Fitting a nanobody to a Roseobacter Rap1a immunity protein

An arginine sits among leucines on a helical stretch of our target, a Rap1a immunity protein domain-containing protein from an unclassified Roseobacter. It offers a binder a positive charge and a long, greasy stem to lean on.

The target sequence: MRVFIAATICVISYWTPNLTLSDTVMNARTLLDACTRVDIDWVNFCNGFMQAAHDQAVGLGLICVPSGTTRLELVETFDVLASRLIALEPTLGEEAGMDVAIIVLSDAYPCN

The starting nanobody: EVQLVESGGGLVQAGGSLRLSCVASGITSSNNLMAWYRQPPGNERDWVATIQGFFPILADSVKGRFTVSRDNAKNTLYLQMNSLEPEDTATYYCWDLSTDIWGQGTLVTVSS

Predicted starting complex, target first:
Amino acid sequence: MRVFIAATICVISYWTPNLTLSDTVMNARTLLDACTRVDIDWVNFCNGFMQAAHDQAVGLGLICVPSGTTRLELVETFDVLASRLIALEPTLGEEAGMDVAIIVLSDAYPCN
Amino acid sequence: EVQLVESGGGLVQAGGSLRLSCVASGITSSNNLMAWYRQPPGNERDWVATIQGFFPILADSVKGRFTVSRDNAKNTLYLQMNSLEPEDTATYYCWDLSTDIWGQGTLVTVSS
């Protein structure tokens, strides 16, 4: 299976593969670690991740972010709220980072 | 300033029911993430339930026995506890993610 499927899929998008893509989902603890680093590559990564979390939450109708809010402000909000949440319930650190990001941004930027 | 005040605790026989209330001042969002925790005598604080907006999540140990709800007109979070067991004996606290504020707690004692 692994060899045969790798050959088939590699024809299309070679590629990082692949068949275990669900195993590559960044969990919330790893995301929080990435978002608290100061080197530029991780800062850029985290800004991009928070932009994606924001865009998904807007598309789902879950957040209403004020005009002029920056990606850095979203990251700072995530760092504070996700840290509090994971400190109280460490098993949430193993949940998908995108899901936890949307949860805490929805708390910080309600539409009401 | 935000303040949380729990009430509704007391002495109840096993199999009985109680409804706890957490009255919040200064909270204006129906999308707030709030939680119930409990601290059994001589033990660490345990997660009981979380609500974000109107979506509740309960700990496995209380599923089917407890429900959590909110009334935004009264700024009140509720914990309905049914089929109480002696191991449910604890001080129950409400918590707000956005402010990191805890209430003072309300004691629930379940006698056999």

All structures here are generated by models, and the effects on binding are predicted from them rather than measured. Residues are numbered sequentially along each chain, not by an antibody scheme.

That arginine is Arg84, and the nanobody meets it with CDR3, while the framework's Tyr37 and Trp102 rest on the target's Leu88. Each variant is built on, and compared with, the best design so far, which we call the template.

We begin with S30D/N31D/L33T in CDR1. Ser30 hydrogen-bonds to the target's Asn112, Asn31 rests on its Pro110, and Leu33 meets its Asp107 through packing and a backbone hydrogen bond. Computed binding goes down sharply, and no reliable docking emerges. New negative charge near Asp107 or the loss of leucine's bulk could be responsible.

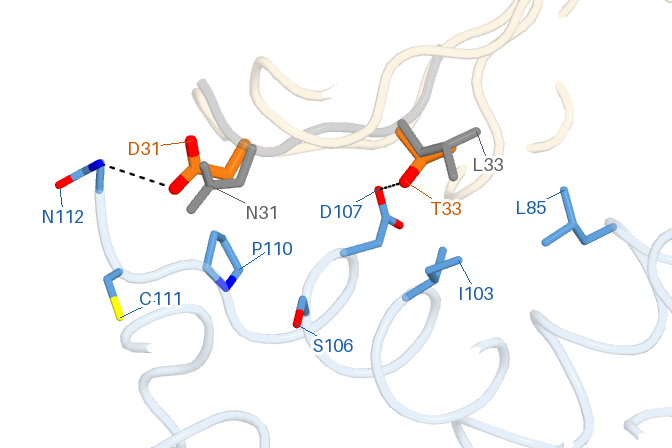
N31D and L33T near the target's Asp107 and Pro110, with old side chains gray, new ones orange and target residues blue. Throughout, dashed lines are the polar contacts of just the one model drawn; the discussion ignores those that don't recur across predictions.

S98K changes a CDR3 serine that hydrogen-bonds to the target's Asp107 and, through its backbone, to Arg84. The substitution is predicted to be harmless but no help. Lysine keeps the Arg84 bond, lies against Asp107 and bonds to its backbone, apparently an even trade. Serine stays.

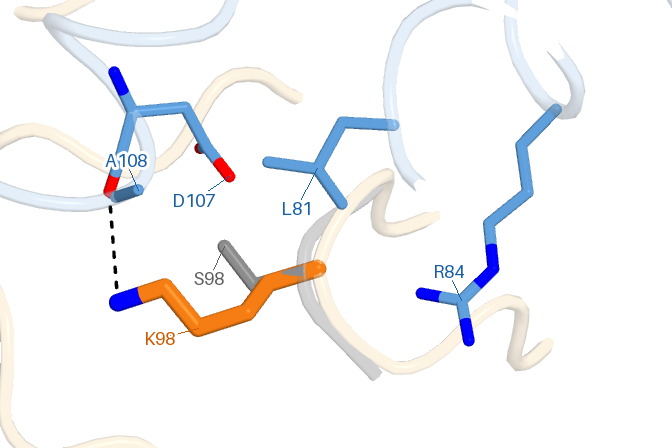
S98K beside the target's Arg84 and Asp107.

I57R replaces a CDR2 isoleucine with no lasting hold on the target. Predicted affinity rises, and this becomes the template. Arg57 forms a salt bridge with the target's loop residue Glu89 and packs against its Leu92. The binder's Trp47 and Thr50 also engage Glu89, and Leu33 reaches the target's Leu85, so the charge pair seems to settle the surrounding interface.

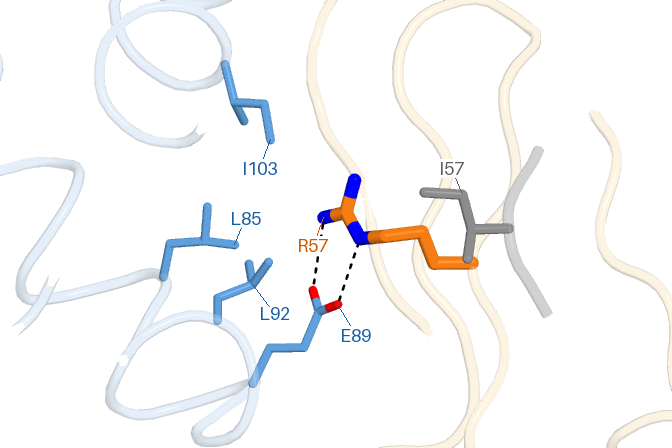
I57R with the target's Glu89 and Leu92.

T99Y enlarges a CDR3 residue that only grazes the target's Arg84. Predicted affinity falls steeply. The tyrosine finds no consistent partner, and the contacts do not explain so large a loss.

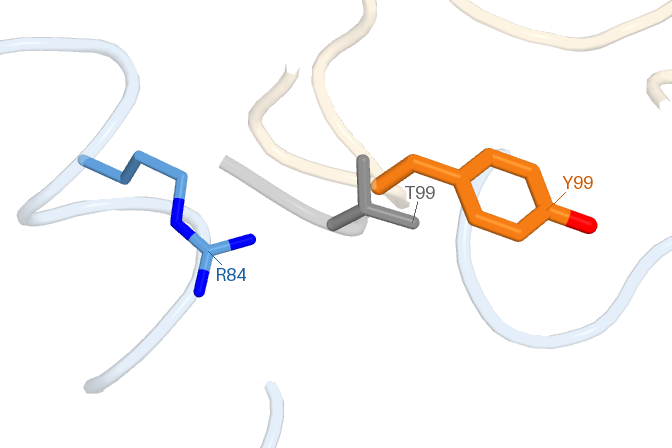
T99Y and the target's Arg84.

N31T/Q52S/S98R touches all three CDRs. Asn31 now brushes the target's Asp107, Gln52 packs on its Ile103 and bonds to that residue's backbone, and Ser98 holds Arg84. The combination is predicted to diminish binding greatly. Arg98 adds a bond to the Asp107 backbone, but Thr31 makes only glancing contacts and Ser52 hardly reaches Ile103. The lost glutamine is a plausible culprit, though it is not isolated here.

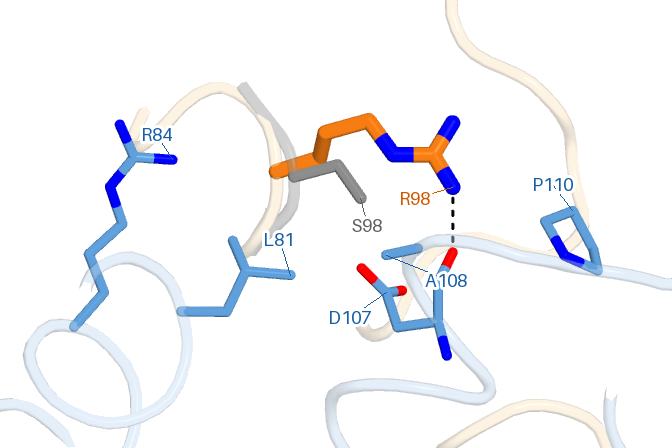
S98R near the target's Arg84 and Asp107.

Q52N keeps the amide that bonds to the target's Ile103 but shortens the side chain by one carbon. Computed binding goes down. Asn52 merely skims Ile103, and Thr50 loses its bond to Glu89, despite new contacts with the target's Leu62 and Glu95. Reach appears to matter here.

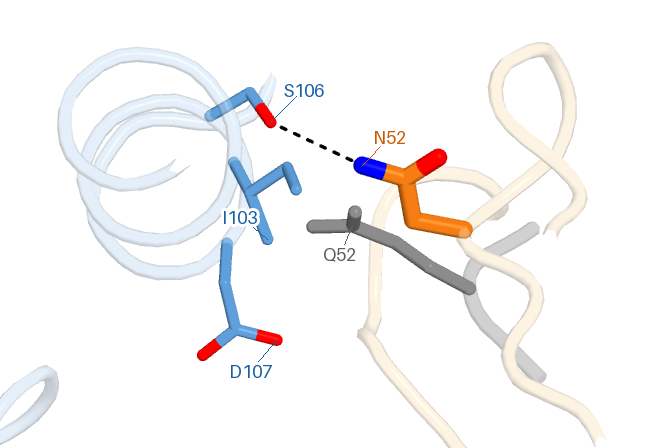
Q52N beside the target's Ile103.

L97V trims a CDR3 leucine that nestles against the target's Leu81, Arg84, Leu85 and Asp107 and makes a backbone bond to Arg84. This is predicted to be very harmful, leaving the nanobody's placement uncertain. Valine is hydrophobic too, but probably too short to span this patch.

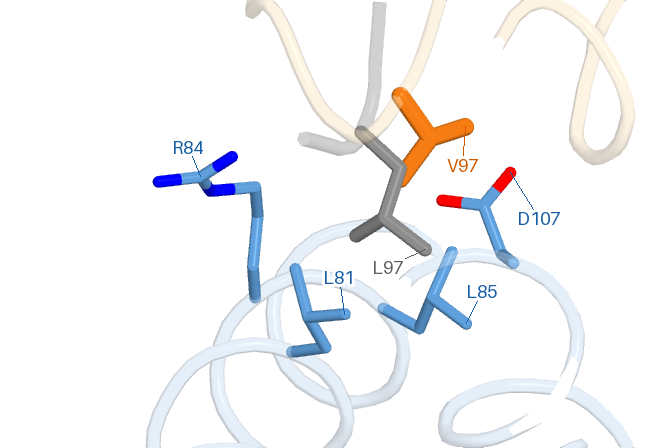
L97V among the target's Leu81, Arg84 and Leu85.

T28I/Q52S pairs a change at Thr28, which has no regular target contact, with removal of the glutamine holding the target's Ile103. Predicted affinity decreases drastically, and no convincing complex forms. That fits a need for length at position 52, although Ile28 may contribute.

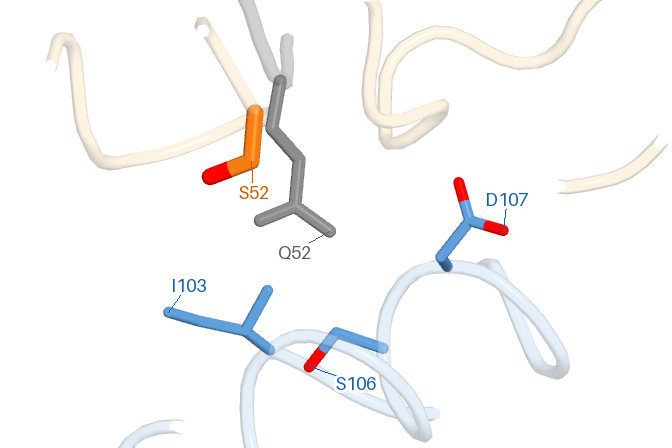
Q52S with the target's Ile103 and Ser106.

S98K returns, now on the Arg57 template, where Ser98 bonds to the target's Arg84 but no longer to Asp107. This time it is predicted to boost binding, and it is kept. Lysine makes the same Arg84 and Asp107 contacts as before, but these may now be a net gain because serine has less to give up.

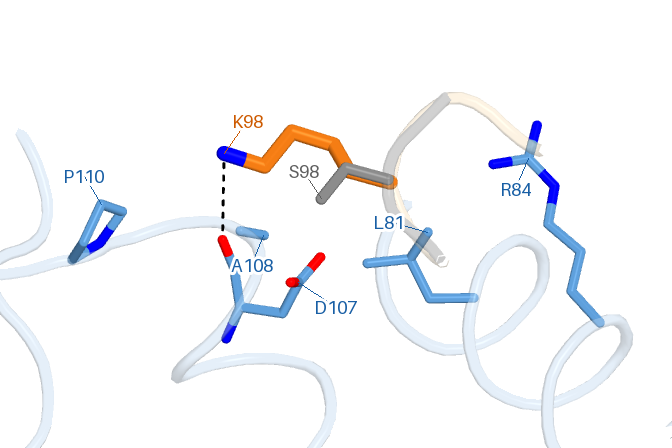
S98K with the target's Arg84, Asp107 and Ala108.

S29K/L97T alters Ser29, which rests on the target's Pro110, and Leu97, which covers its Leu81 and Leu85. Computed binding goes down a long way, with no dependable binding mode. Threonine is valine-shaped and more polar, so it likely suits that patch poorly, though Lys29 cannot be cleared.

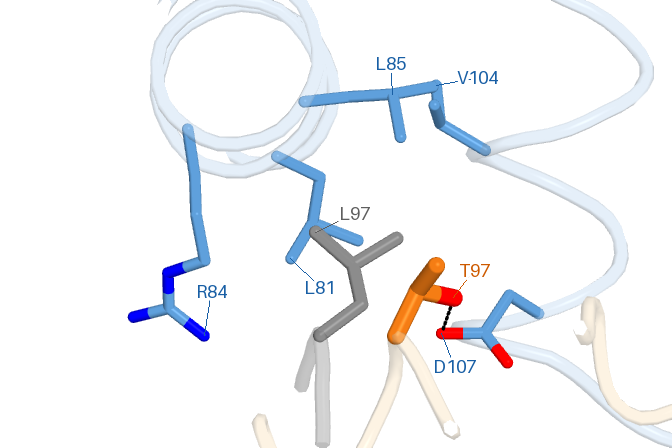
L97T facing the target's Leu81, Arg84 and Leu85.

D100N neutralizes a CDR3 aspartate lying against the target's Arg84. Predicted affinity holds steady. Asparagine packs in the same way, suggesting that the charge matters little in this template, which keeps its aspartate.

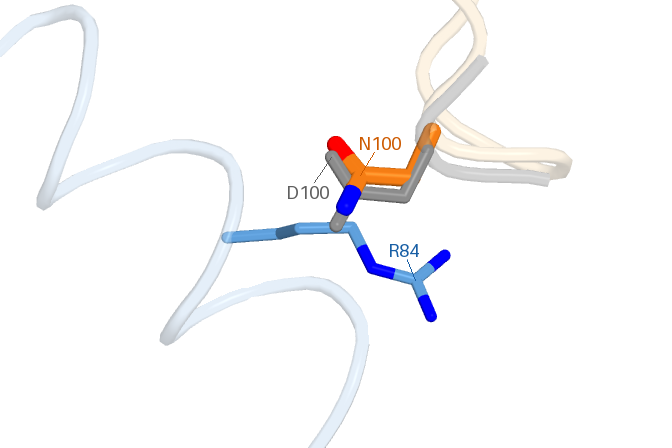
D100N next to the target's Arg84.

S29V/N32R/F54L works at the margins: Ser29 leans on the target's Pro110, Asn32 grazes its Asp107, and Phe54 has no persistent contact. The trio is predicted to be helpful and joins the template. Yet Val29 and Leu54 have no stable partners, and Arg32 only brushes Asp107. The contacts neither explain the gain nor single out a substitution.

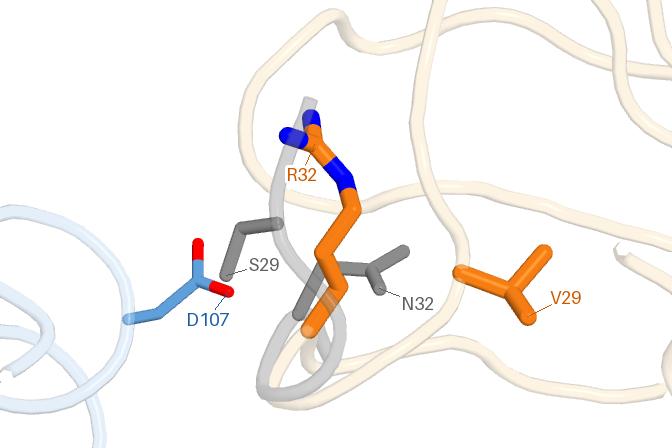
S29V and N32R near the target's Asp107, with the old binder laid onto the new pose.

R32K swaps the positive side chain at the fringe of the target's Asp107. Computed binding is essentially unchanged, so arginine remains. Lys32 forms a salt bridge with Asp107, but the binder's Lys98 lets go of that residue and bonds to the backbone of the target's Ala108. The changes may simply cancel.

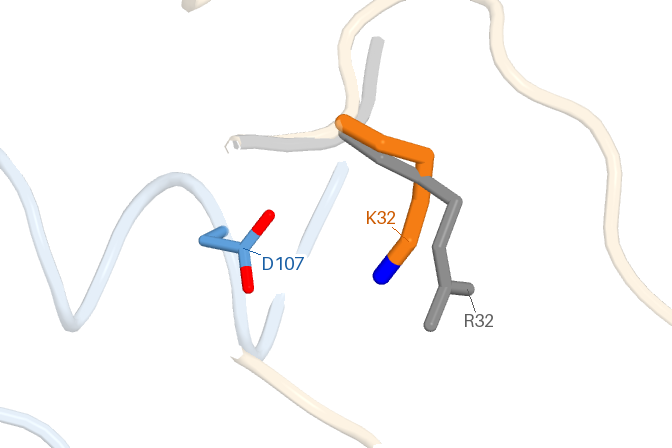
R32K and the target's Asp107.

Q52Y/R57M replaces the CDR2 residues holding the target's Ile103 and its Glu89 and Leu92. Predicted affinity falls heavily, and the models give no trustworthy arrangement. Methionine cannot form a salt bridge, and tyrosine may fit badly where glutamine sat. Either could account for it.

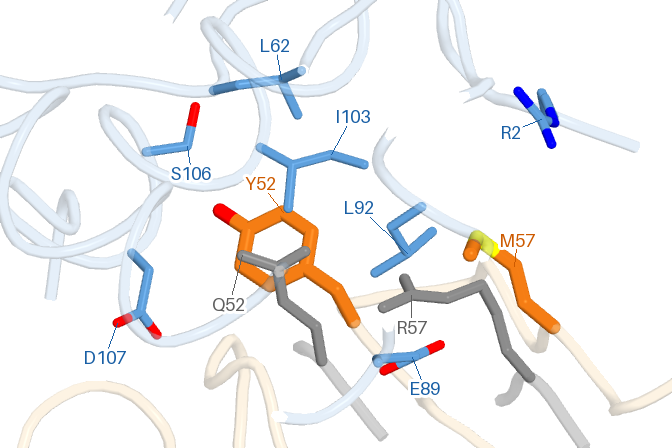
Q52Y and R57M with the target's Glu89, Leu92 and Ile103.

R57V changes only the partner of the target's Glu89 and Leu92. It is predicted to diminish binding severely. Valine keeps no contact, while the binder's Thr50 loses Glu89, Leu33 loses Leu85, and Tyr37 loses a bond to the Leu88 backbone. Arginine's length and charge appear to support this whole region.

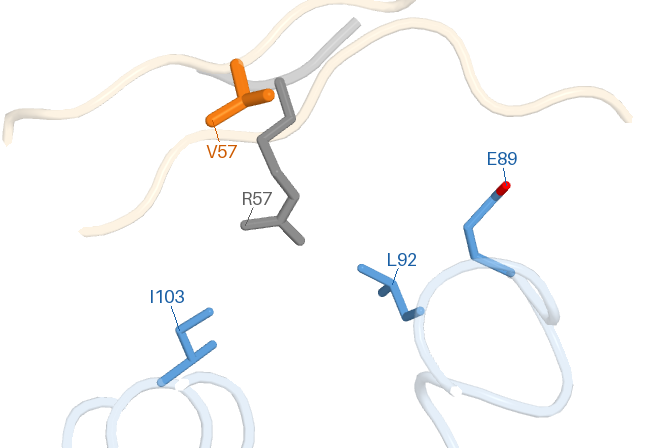
R57V beside the target's Glu89 and Leu92.

L33D puts an acid in place of the leucine packed against the target's Leu85 and Asp107. Predicted affinity decreases sharply, and the complex cannot be placed with confidence. A carboxylate is probably unwelcome between a hydrophobic side chain and another negative charge.

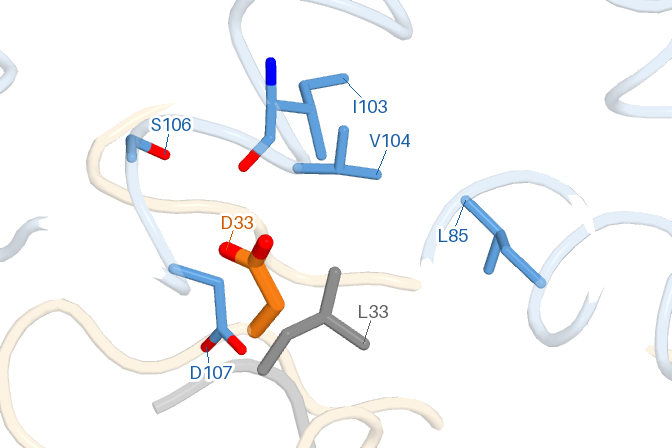
L33D near the target's Leu85 and Asp107.

P56L/K98Y changes Pro56, which makes no sustained contact, and Lys98, which touches the target's Arg84, Asp107 and Ala108. Predicted affinity increases, and both are carried forward. Tyr98 keeps the backbone bond to Arg84 and packs on Leu81 and Ala108. Gln52 gains a bond to the target's Ser106, while positions 97 and 98 release Asp107. The ring plausibly suits this nonpolar surface, but Leu56, though it has no steady partner, may share the credit.

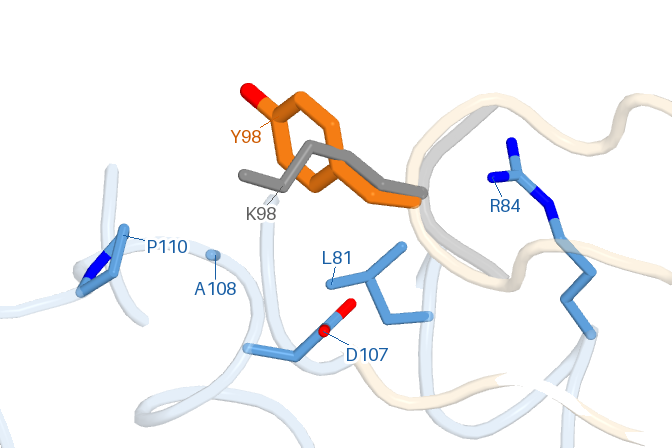
K98Y with the target's Leu81, Arg84 and Ala108.

L33W/Y98V enlarges the residue on the target's Leu85 and Asp107 and shrinks the one on its Leu81 and Ala108. The pair is predicted to be very harmful, and no credible docking results. Tryptophan may crowd its spot, or valine may leave a gap.

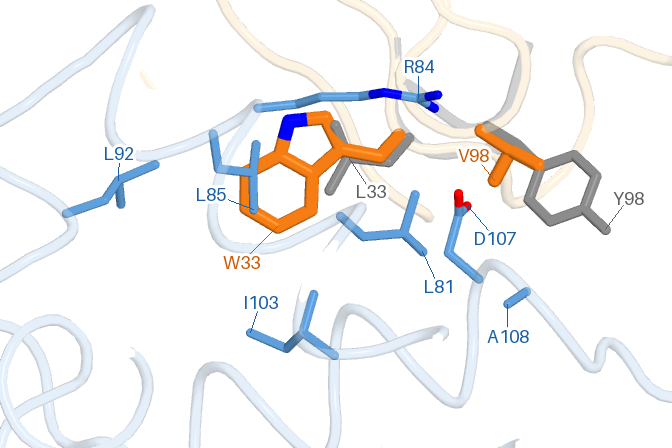
L33W and Y98V among the target's Leu81, Leu85, Asp107 and Ala108.

L97I changes only the branching of the side chain on the target's Leu81, Arg84 and Leu85. Computed binding goes down steeply. Ile97 keeps Leu85 and the Arg84 backbone bond but loses its other packing. The binder's Trp95, Trp102 and Thr50 lose Leu85, Leu88 and Glu89 respectively, despite new contacts with the target's Ile103 and Glu95. Like valine and threonine, isoleucine branches close to the backbone, a shape this spot seems to reject.

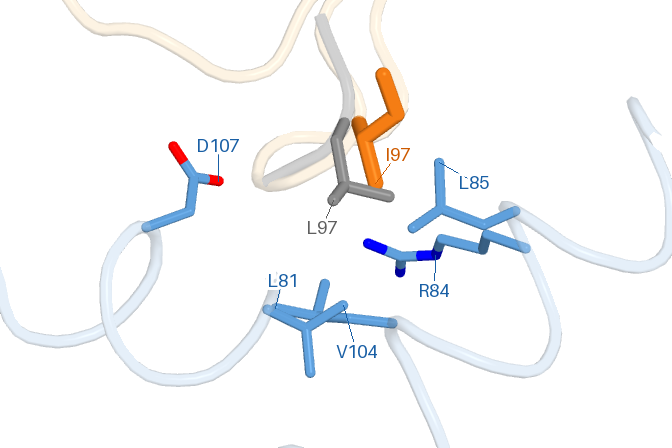
L97I against the target's Leu81, Arg84 and Leu85.

The best design therefore carries S29V/N32R/F54L/P56L/I57R/S98Y. Its interface is confidently modelled, and its predicted binding is far stronger than the starting nanobody's.

Its sequence: EVQLVESGGGLVQAGGSLRLSCVASGITVSNRLMAWYRQPPGNERDWVATIQGLFLRLADSVKGRFTVSRDNAKNTLYLQMNSLEPEDTATYYCWDLYTDIWGQGTLVTVSS

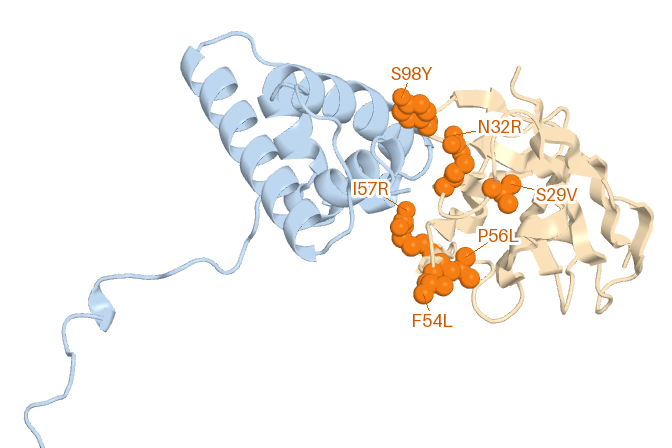
The final complex, target pale blue and binder pale orange, with side chains that differ from the start as orange spheres.

The predictions favor a binder that covers the target's Leu81, Leu85 and Leu88 with well-fitted hydrophobic side chains: leucines at 33 and 97, plus Tyr37, Trp95 and Trp102, which were never varied. The target's Arg84 takes backbone hydrogen bonds from positions 97 and 98. It also forms a salt bridge with Asp100 in the final model, though that charge looked dispensable earlier.

Around this core, they favor arginine at 57 to reach the target's Glu89 and Leu92, glutamine at 52 for its Ile103 and Ser106, and a large residue at 98, with tyrosine in the best design. They argue against early branching at 97, an acid at 33, shorter side chains at 52, small hydrophobic ones at 57, and tyrosine at 99.